Biochemist: The target is a PqqD family protein from Roseobacteraceae.

Target sequence: MARLLRQNEWLDVRQLEGQIFLIDEEGGRIHHLNETASALWRLLDTPATRKEVVAEFRFLFPEEDPVRLKSAIKGLLRDLVETGILKKSERQPPD

Starting binder: DDKVIFEIFDDGTVYQFEFDKETGEFKFLELNDNGGFVYRKEEFEKLKPILKKHIKLIAKLALEFMKKGKGSSTRIIRFLLRLFLIFFRLFFR

Predicted complex (target, then binder):
């Protein structure tokens, strides 16, 4: 089963003019997300797999080259996981 | 304990910088393809256009923290104020 991506719920979230700042006061980090990264963050208000996120962006931006879009979104997701902004979890069965 | 790292996600690039108390300067870290960071002290000039692009929103963030100041928020506020001092020196001298 594919891993779910979810927001790190310990971060202090501030949205300013359509862009998101994530603050980890204990860890001493400030993350400034541009418009694309902010949209991706907001999509994960409901946890989703990498494939689901890529699919949503391809639906939203049908005029973009799908190979380039997929590569860009996968790279951004990797960066967000590596920095601790997103976390991976196991998808649980419905019961 | 007193260290703050600021990360900017901009167009597929992650820019990281922190304040170095020993030198009194910001140092620039760049995320490489292997998921590591490379310190590039001499690359701070590359941070200038990124700061200019985002400084207005960073100022709004600083004001939000100053309105609600807490003990742990103090190091965030200090970091942001130092960033503004450096920004003004870089662009108004």
């Amino acid at each position: 089963m594919a891993r779910l991506l979810r927001q790190n719920e310990w971060l202090d979230v501030r949205q300013l003019e359509g862009q998101i700042f994530l603050i980890d006061e204990e860890g001493g980090r400030i993350h400034h997300l541009n418009e694309t990264a902010s949209a991706l963050w907001r999509l994960l208000d409901t946890p989703a797999t990498r494939k689901e996120v890529v699919a949503e962006f391809r639906f939203l931006f049908p005029e973009e080259d799908p190979v380039r879009l997929k590569s860009a979104i996968k790279g951004l997701l990797r960066d967000l996981v590596e920095t601790g902004i997103l976390k991976k979890s196991e998808r649980q069965p419905p019961d | 304990d007193d260290k703050v790292i600021f990360e900017i996600f901009d167009d597929g690039t992650v820019y990281q910088f922190e304040f170095d108390k020993e030198t009194g300067e910001f140092k620039f870290l760049e995320l490489n393809d292997n998921g590591g960071f490379v310190y590039r002290k001499e690359e701070f000039e590359k941070l200038k256009p990124i700061l200019k692009k985002h400084i207005k929103l960073i100022a709004k963030l600083a004001l939000e923290f100053m309105k609600k100041g807490k003990g742990s928020s103090t190091r965030i506020i200090r970091f942001l104020l130092r960033l503004f001092l450096i920004f003004f020196r870089l662009f108004f001298r």

Structural biologist: Every structure and binding effect here is computed rather than measured.

Biochemist: Describe the change in predicted affinity from the binder replacement K68→E.

Structural biologist: Predicted affinity rises. K68, in the binder's first helix, has no steady partner, whereas glutamate forms a salt bridge with target R14. Putting a negative charge beside that arginine probably explains the gain. This becomes the working design.

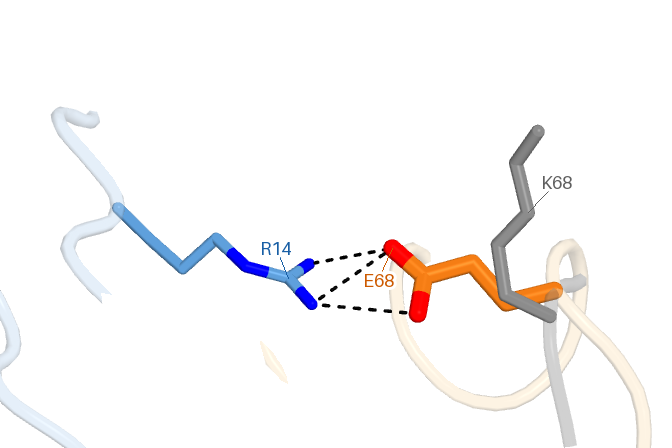
K68→E near target R14, with the old side chain gray, the new one orange and target residues blue. Throughout, dashed lines are the polar contacts of just the one model drawn; the discussion ignores those that don't recur across predictions.

Biochemist: Does binding get worse or better with V4→A and I8→F together?

Structural biologist: Much worse, the prediction says, so both are dropped. In the binder's first strand, V4 rests against target G28 and I30, while I8 grazes target H32. The variant has no reliable placement on the target, so I can't separate lost packing from added bulk.

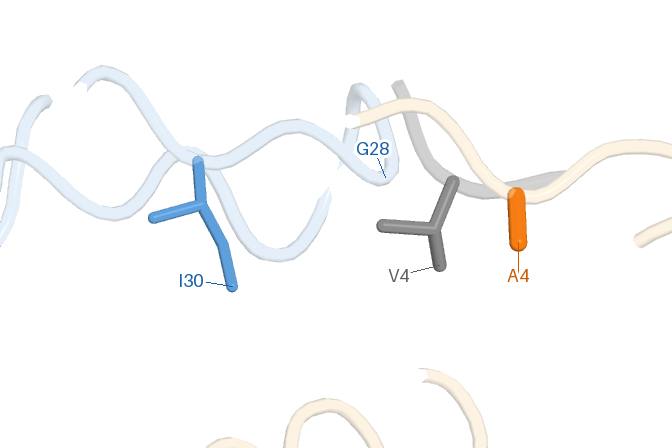
V4→A beside target G28 and I30.

Biochemist: Would L31→E with L61→Y disrupt binding?

Structural biologist: Yes, predicted binding is severely disrupted, and no trustworthy complex emerges. Binder L31 sits by target D79, which might repel a glutamate. Binder L61 lies against target R14, L16 and F21, a largely greasy patch that might not accommodate tyrosine's hydroxyl. Either could be responsible, and neither stays.

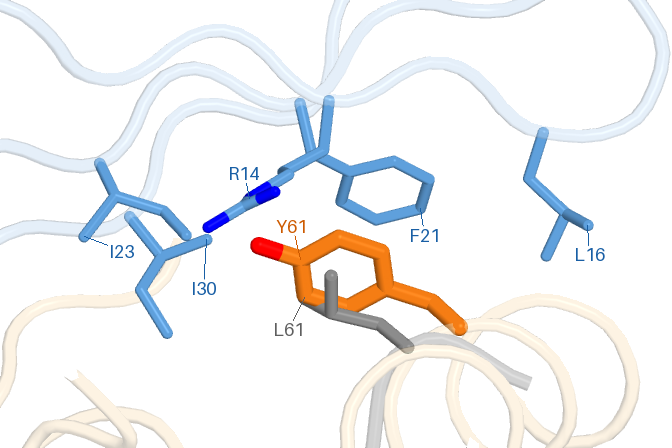
L61→Y among target R14, L16, F21, I23 and I30.

Biochemist: What happens to predicted affinity with G35→S and L57→K?

Structural biologist: It falls sharply, leaving the binder's position uncertain. Binder G35 has no lasting target contact, but L57, in the first helix, covers target L16, E17, Q19 and F21. Burying a charge there could be costly, though serine might also strain the binder's fourth strand. We keep neither.

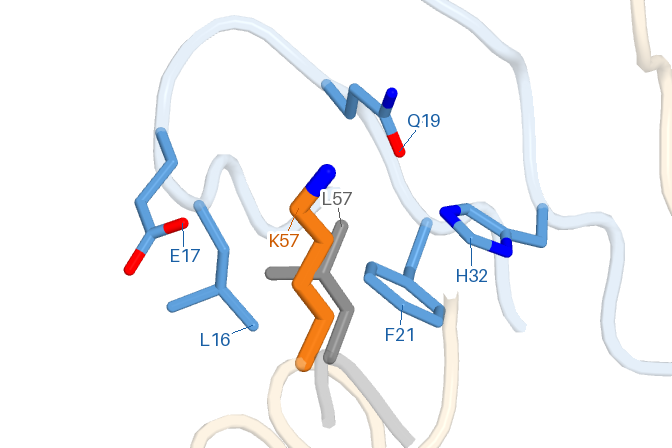
L57→K near target L16, E17, Q19, F21 and H32.

Biochemist: Is binding worse or better with L31→M?

Structural biologist: Better, most likely. From the binder's third strand, leucine only brushes target D79, while methionine settles against it, perhaps because it is longer and more flexible. Binder H54 also gains a hydrogen bond to target H32, although binder V4 loses its packing. M31 joins the working design.

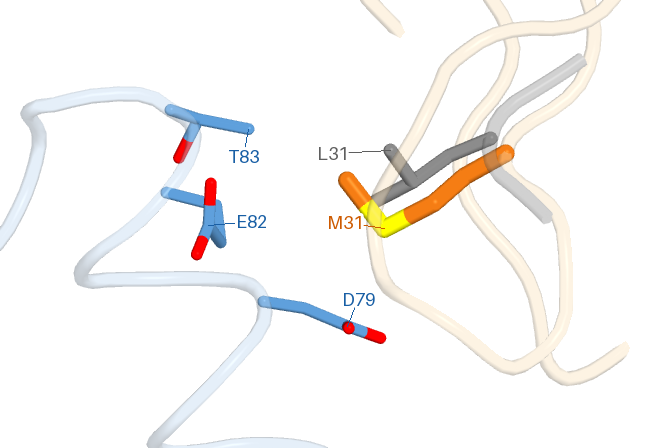
L31→M beside target D79, E82 and T83.

Biochemist: Would M31→A plus N34→K disrupt binding?

Structural biologist: Yes, badly in the model, which finds no convincing arrangement. Alanine probably cannot reach target D79 as methionine does, but the lysine, replacing a binder loop residue with no steady contact, may contribute too. Both are discarded.

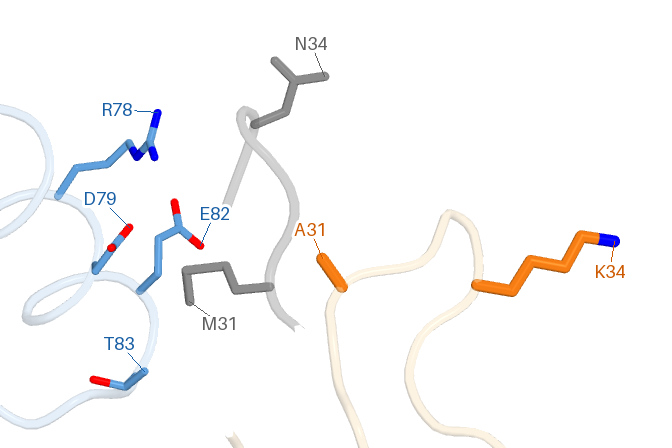
M31→A and N34→K overlaid on the earlier pose, near target R78, D79, E82 and T83.

Biochemist: Describe the change in predicted affinity from L61→F.

Structural biologist: Predicted affinity holds about steady. Leucine here contacts target R14 and F21; phenylalanine leaves R14 and spreads over target L16, F21, I23 and I30. Meanwhile binder H54 loses its hydrogen bond and binder I58 its packing on target F21, so gains and losses may cancel. Evidently a ring can fit, but the working design keeps leucine.

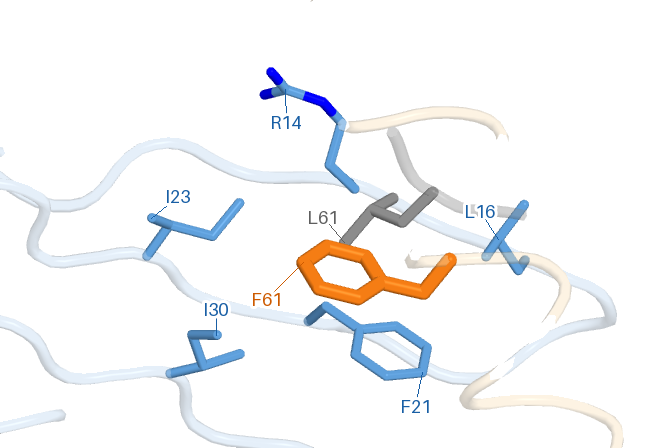
L61→F among target R14, L16, F21, I23 and I30.

Biochemist: Does F79→M make binding worse or better?

Structural biologist: Worse, most likely. From the binder's second helix, F79 lies across target I23, E25, G28 and R29. Methionine reaches only G28 and I30 on the target. A broad, flat ring seems to cover this surface better than a slender chain, so F79 stays.

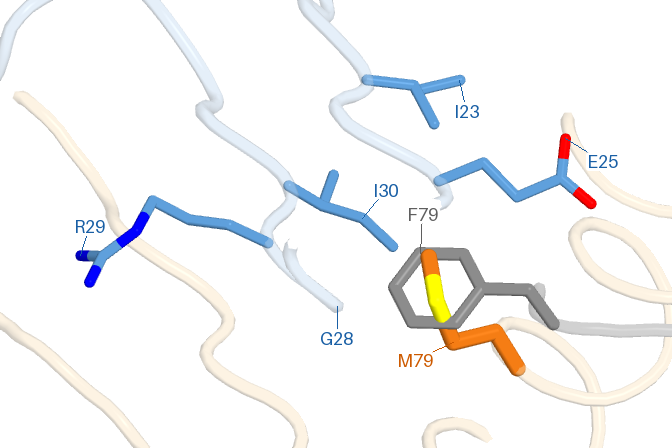
F79→M near target I23, E25, G28, R29 and I30.

Biochemist: Would Q16→M disrupt binding?

Structural biologist: Yes, predicted binding weakens, and we retain glutamine. Either side chain, on the binder's second strand, merely skims target R29. Binder R75 stops packing against target E25, but the contacts offer no clear explanation.

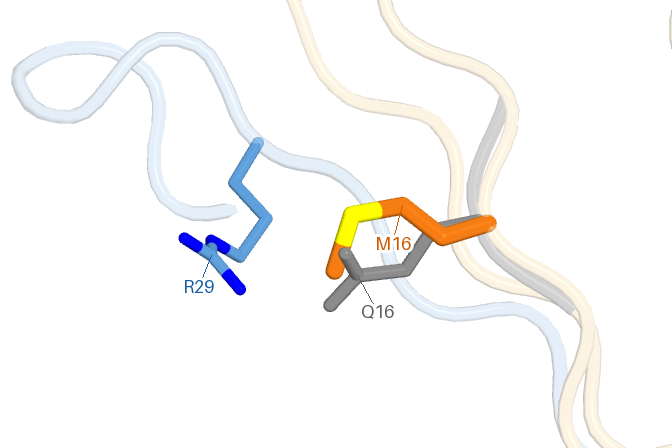
Q16→M beside target R29.

Biochemist: How does predicted affinity respond to F9→Y with F65→M?

Structural biologist: It drops steeply. Binder F9, on the first strand, nestles among target L33, A37, L76, D79, L80, T83 and I85. Tyrosine hydrogen-bonds to T83 but loses A37, L76 and D79. At binder position 65, methionine keeps target I23 and loses target R14. A hydroxyl may suit F9's mostly hydrophobic pocket poorly, though this round can't isolate that. Neither is kept.

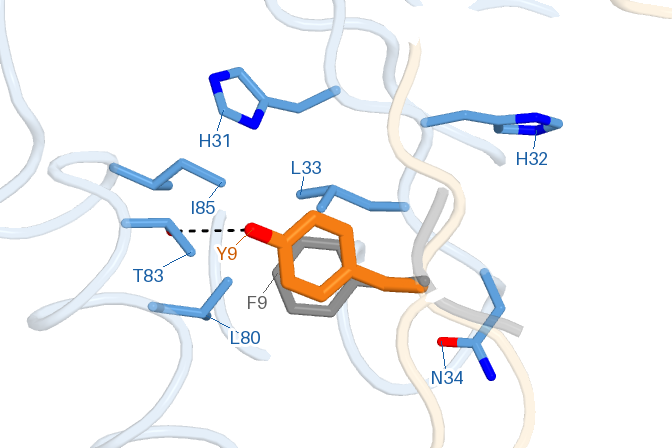
F9→Y with target H31, H32, L33, N34, L80, T83 and I85.

Biochemist: Is binding worse or better with E7→N and L57→M?

Structural biologist: Better, according to the prediction. On the binder's first strand, N7 gives up glutamate's salt bridge to target R29 and its contact with target T83. It preserves the backbone hydrogen bonds to target I30 and H32 and a hydrogen bond to target H31. Binder M57 holds target L16 and F21 while adding E17 and H32. That wider coverage may outweigh the lost bridge, but the credit belongs to the pair, and both enter the working design.

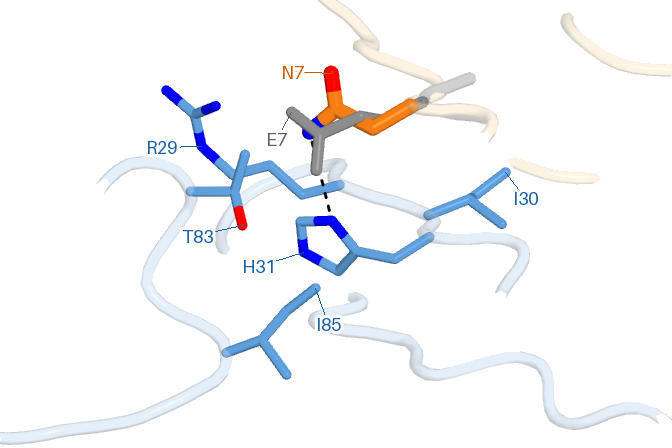
E7→N near target R29, I30, H31, T83 and I85.

Biochemist: Would N7→L with L80→F disrupt binding?

Structural biologist: Yes, the predicted loss is large, with no dependable binding geometry. Leucine's side chain cannot hydrogen-bond to target H31 as glutamate and asparagine can. Binder L80 only grazes target I30, and a ring there might crowd the binder's own helix packing. Both explanations are tentative, and the pair is dropped.

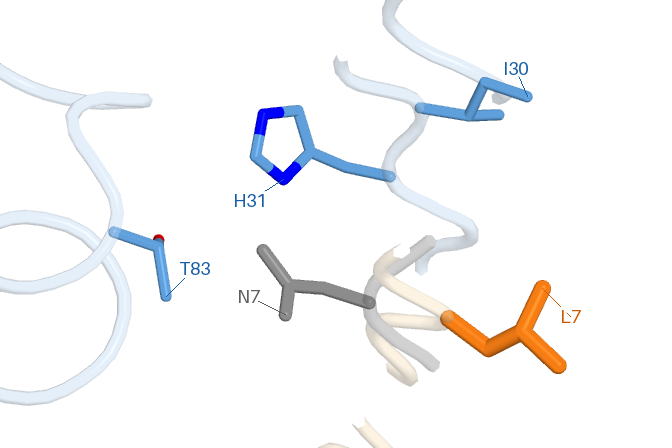
N7→L overlaid on the earlier pose, beside target I30, H31 and T83.

Biochemist: Describe the change in predicted affinity from I8→Y and E64→D.

Structural biologist: Predicted affinity plunges, and the model cannot place the binder with confidence. Binder I8 hardly meets target H32, and binder E64 now just skirts target R14 and L16, so these contacts explain little. Both variants with a ring at position 8 fare badly, though each carries another replacement. The working design is unchanged.

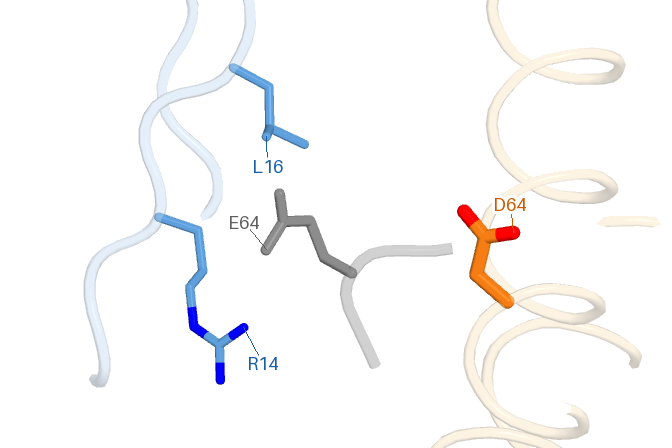
E64→D overlaid on the earlier pose, near target R14 and L16.

Biochemist: Does binding get worse or better with F9→M?

Structural biologist: Worse, most likely. Methionine keeps the backbone bond to target H32 and adds one to target N34, but of phenylalanine's packing partners it retains only target L33 and L80. As a lone replacement, it suggests that filling this pocket matters beyond pairing the strands. F9 stays.

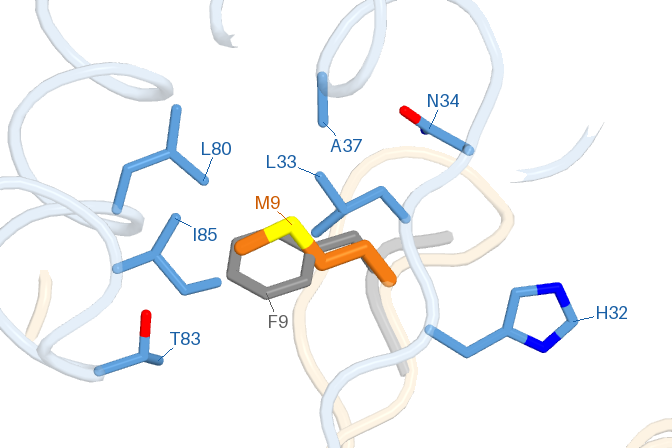
F9→M among target H32, L33, N34, A37, L80, T83 and I85.

Biochemist: Would F9→V with R75→I disrupt binding?

Structural biologist: Yes, predicted binding suffers heavily. Valine reaches target L33, A37 and L80 but misses L76, D79, T83 and I85. In the binder's second helix, R75 hydrogen-bonds to the backbone of target E26, while isoleucine finds no steady partner. Both losses plausibly hurt, and we take neither replacement.

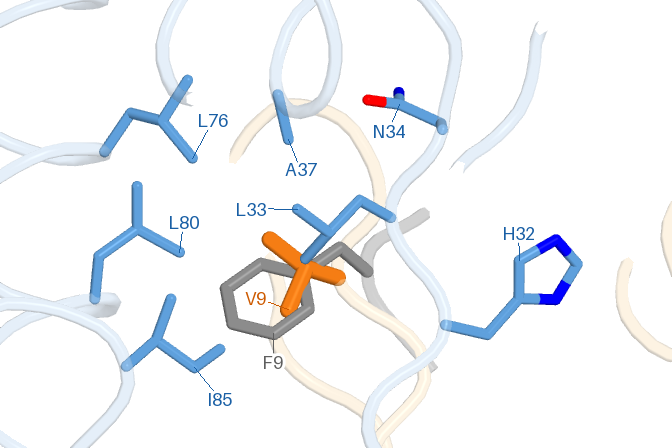
F9→V among target H32, L33, N34, A37, L76, L80 and I85.

Biochemist: What do V4→H and S72→H do to predicted affinity?

Structural biologist: It falls. Binder position 4 barely meets target G28 with either side chain. Binder S72 sits snugly against target E25, whereas histidine only brushes that residue and target R14. The small serine may fit better, though the effects can't be separated. Both are set aside.

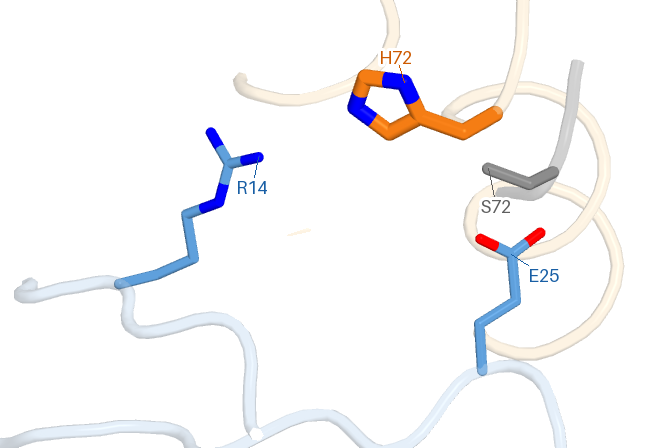
S72→H near target R14 and E25, with the old binder overlaid on the new pose.

Biochemist: Is binding worse or better with L61→V and R75→H?

Structural biologist: Worse, in the model. The shorter valine keeps target F21 but loses target L16, and nearby binder M57 slips off target L16 and E17. Histidine, like isoleucine, lacks arginine's bond to target E26. Reach may matter at both positions, so the working design stands.

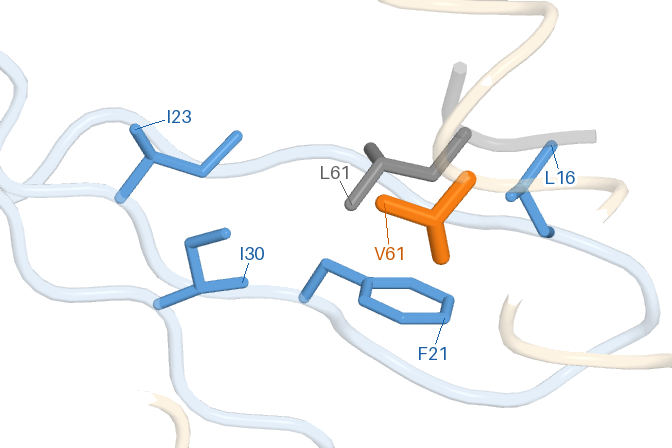
L61→V near target L16, F21, I23 and I30.

Biochemist: Would F65→V with I76→V disrupt binding?

Structural biologist: No, it enhances predicted binding. In the binder's first helix, position 65 shifts its packing from target I23 to R14. In the second, position 76 leaves target I30 and lightly touches target D12, R14 and I23. Smaller side chains might let the helices settle more comfortably, but the contacts don't establish why. Both are carried forward.

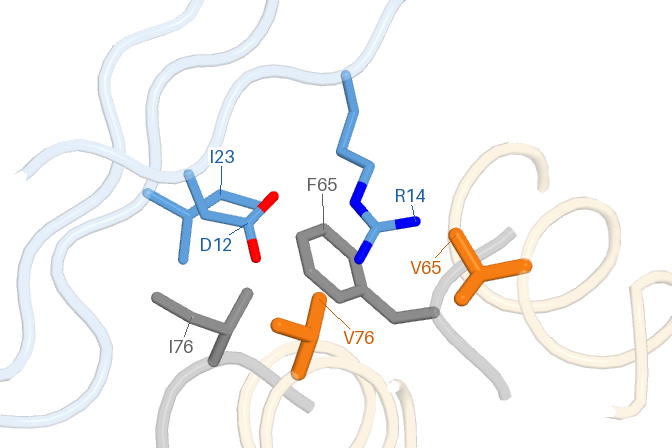
I76→V and F65→V near target D12, R14 and I23, with the old binder overlaid on the new pose.

Biochemist: Which design is best overall?

Structural biologist: This one, combining E7→N, L31→M, L57→M, F65→V, K68→E and I76→V. It is predicted to bind far better than the starting design, with a confidently modelled interface.

Final binder: DDKVIFNIFDDGTVYQFEFDKETGEFKFLEMNDNGGFVYRKEEFEKLKPILKKHIKMIAKLALEVMKEGKGSSTRVIRFLLRLFLIFFRLFFR

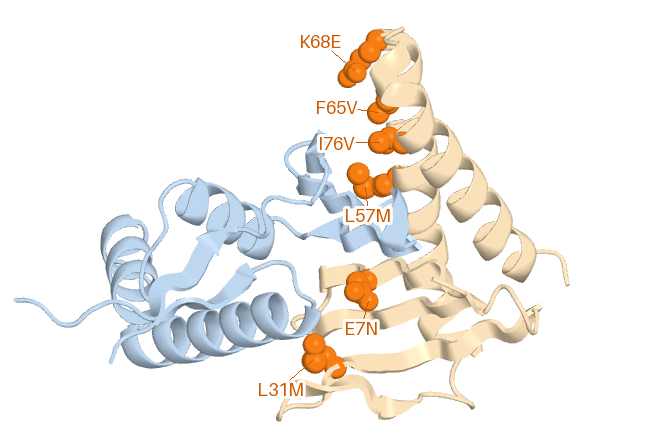
The final complex, with the target pale blue, the binder pale orange and side chains that differ from the start as orange spheres.

Biochemist: What does this target want from a binder?

Structural biologist: The predictions favor a strand whose binder positions 5, 7 and 9 pair with the target backbone at G28, I30 and H32. Along it, they favor phenylalanine at 9, filling the pocket of target L33, L76, L80 and I85, and a polar residue at 7 that can hydrogen-bond to target H31.

Around that strand, they favor hydrophobic cover: binder M57 and leucine or phenylalanine at 61 over target L16 and F21, binder F79 across target I23 and G28, and binder M31 against target D79. At the edges, binder E68 complements target R14, and binder R75 reaches target E25 or E26. Bulk isn't needed everywhere, since valines at binder positions 65 and 76 do well together.

They argue against trading binder F9 or F79 for something slimmer. More tentatively, because these come only in pairs, they disfavor rings at binder position 8, charges at 31 or 57, tyrosine at 9 or 61, shortening 31 or 61, and giving up R75.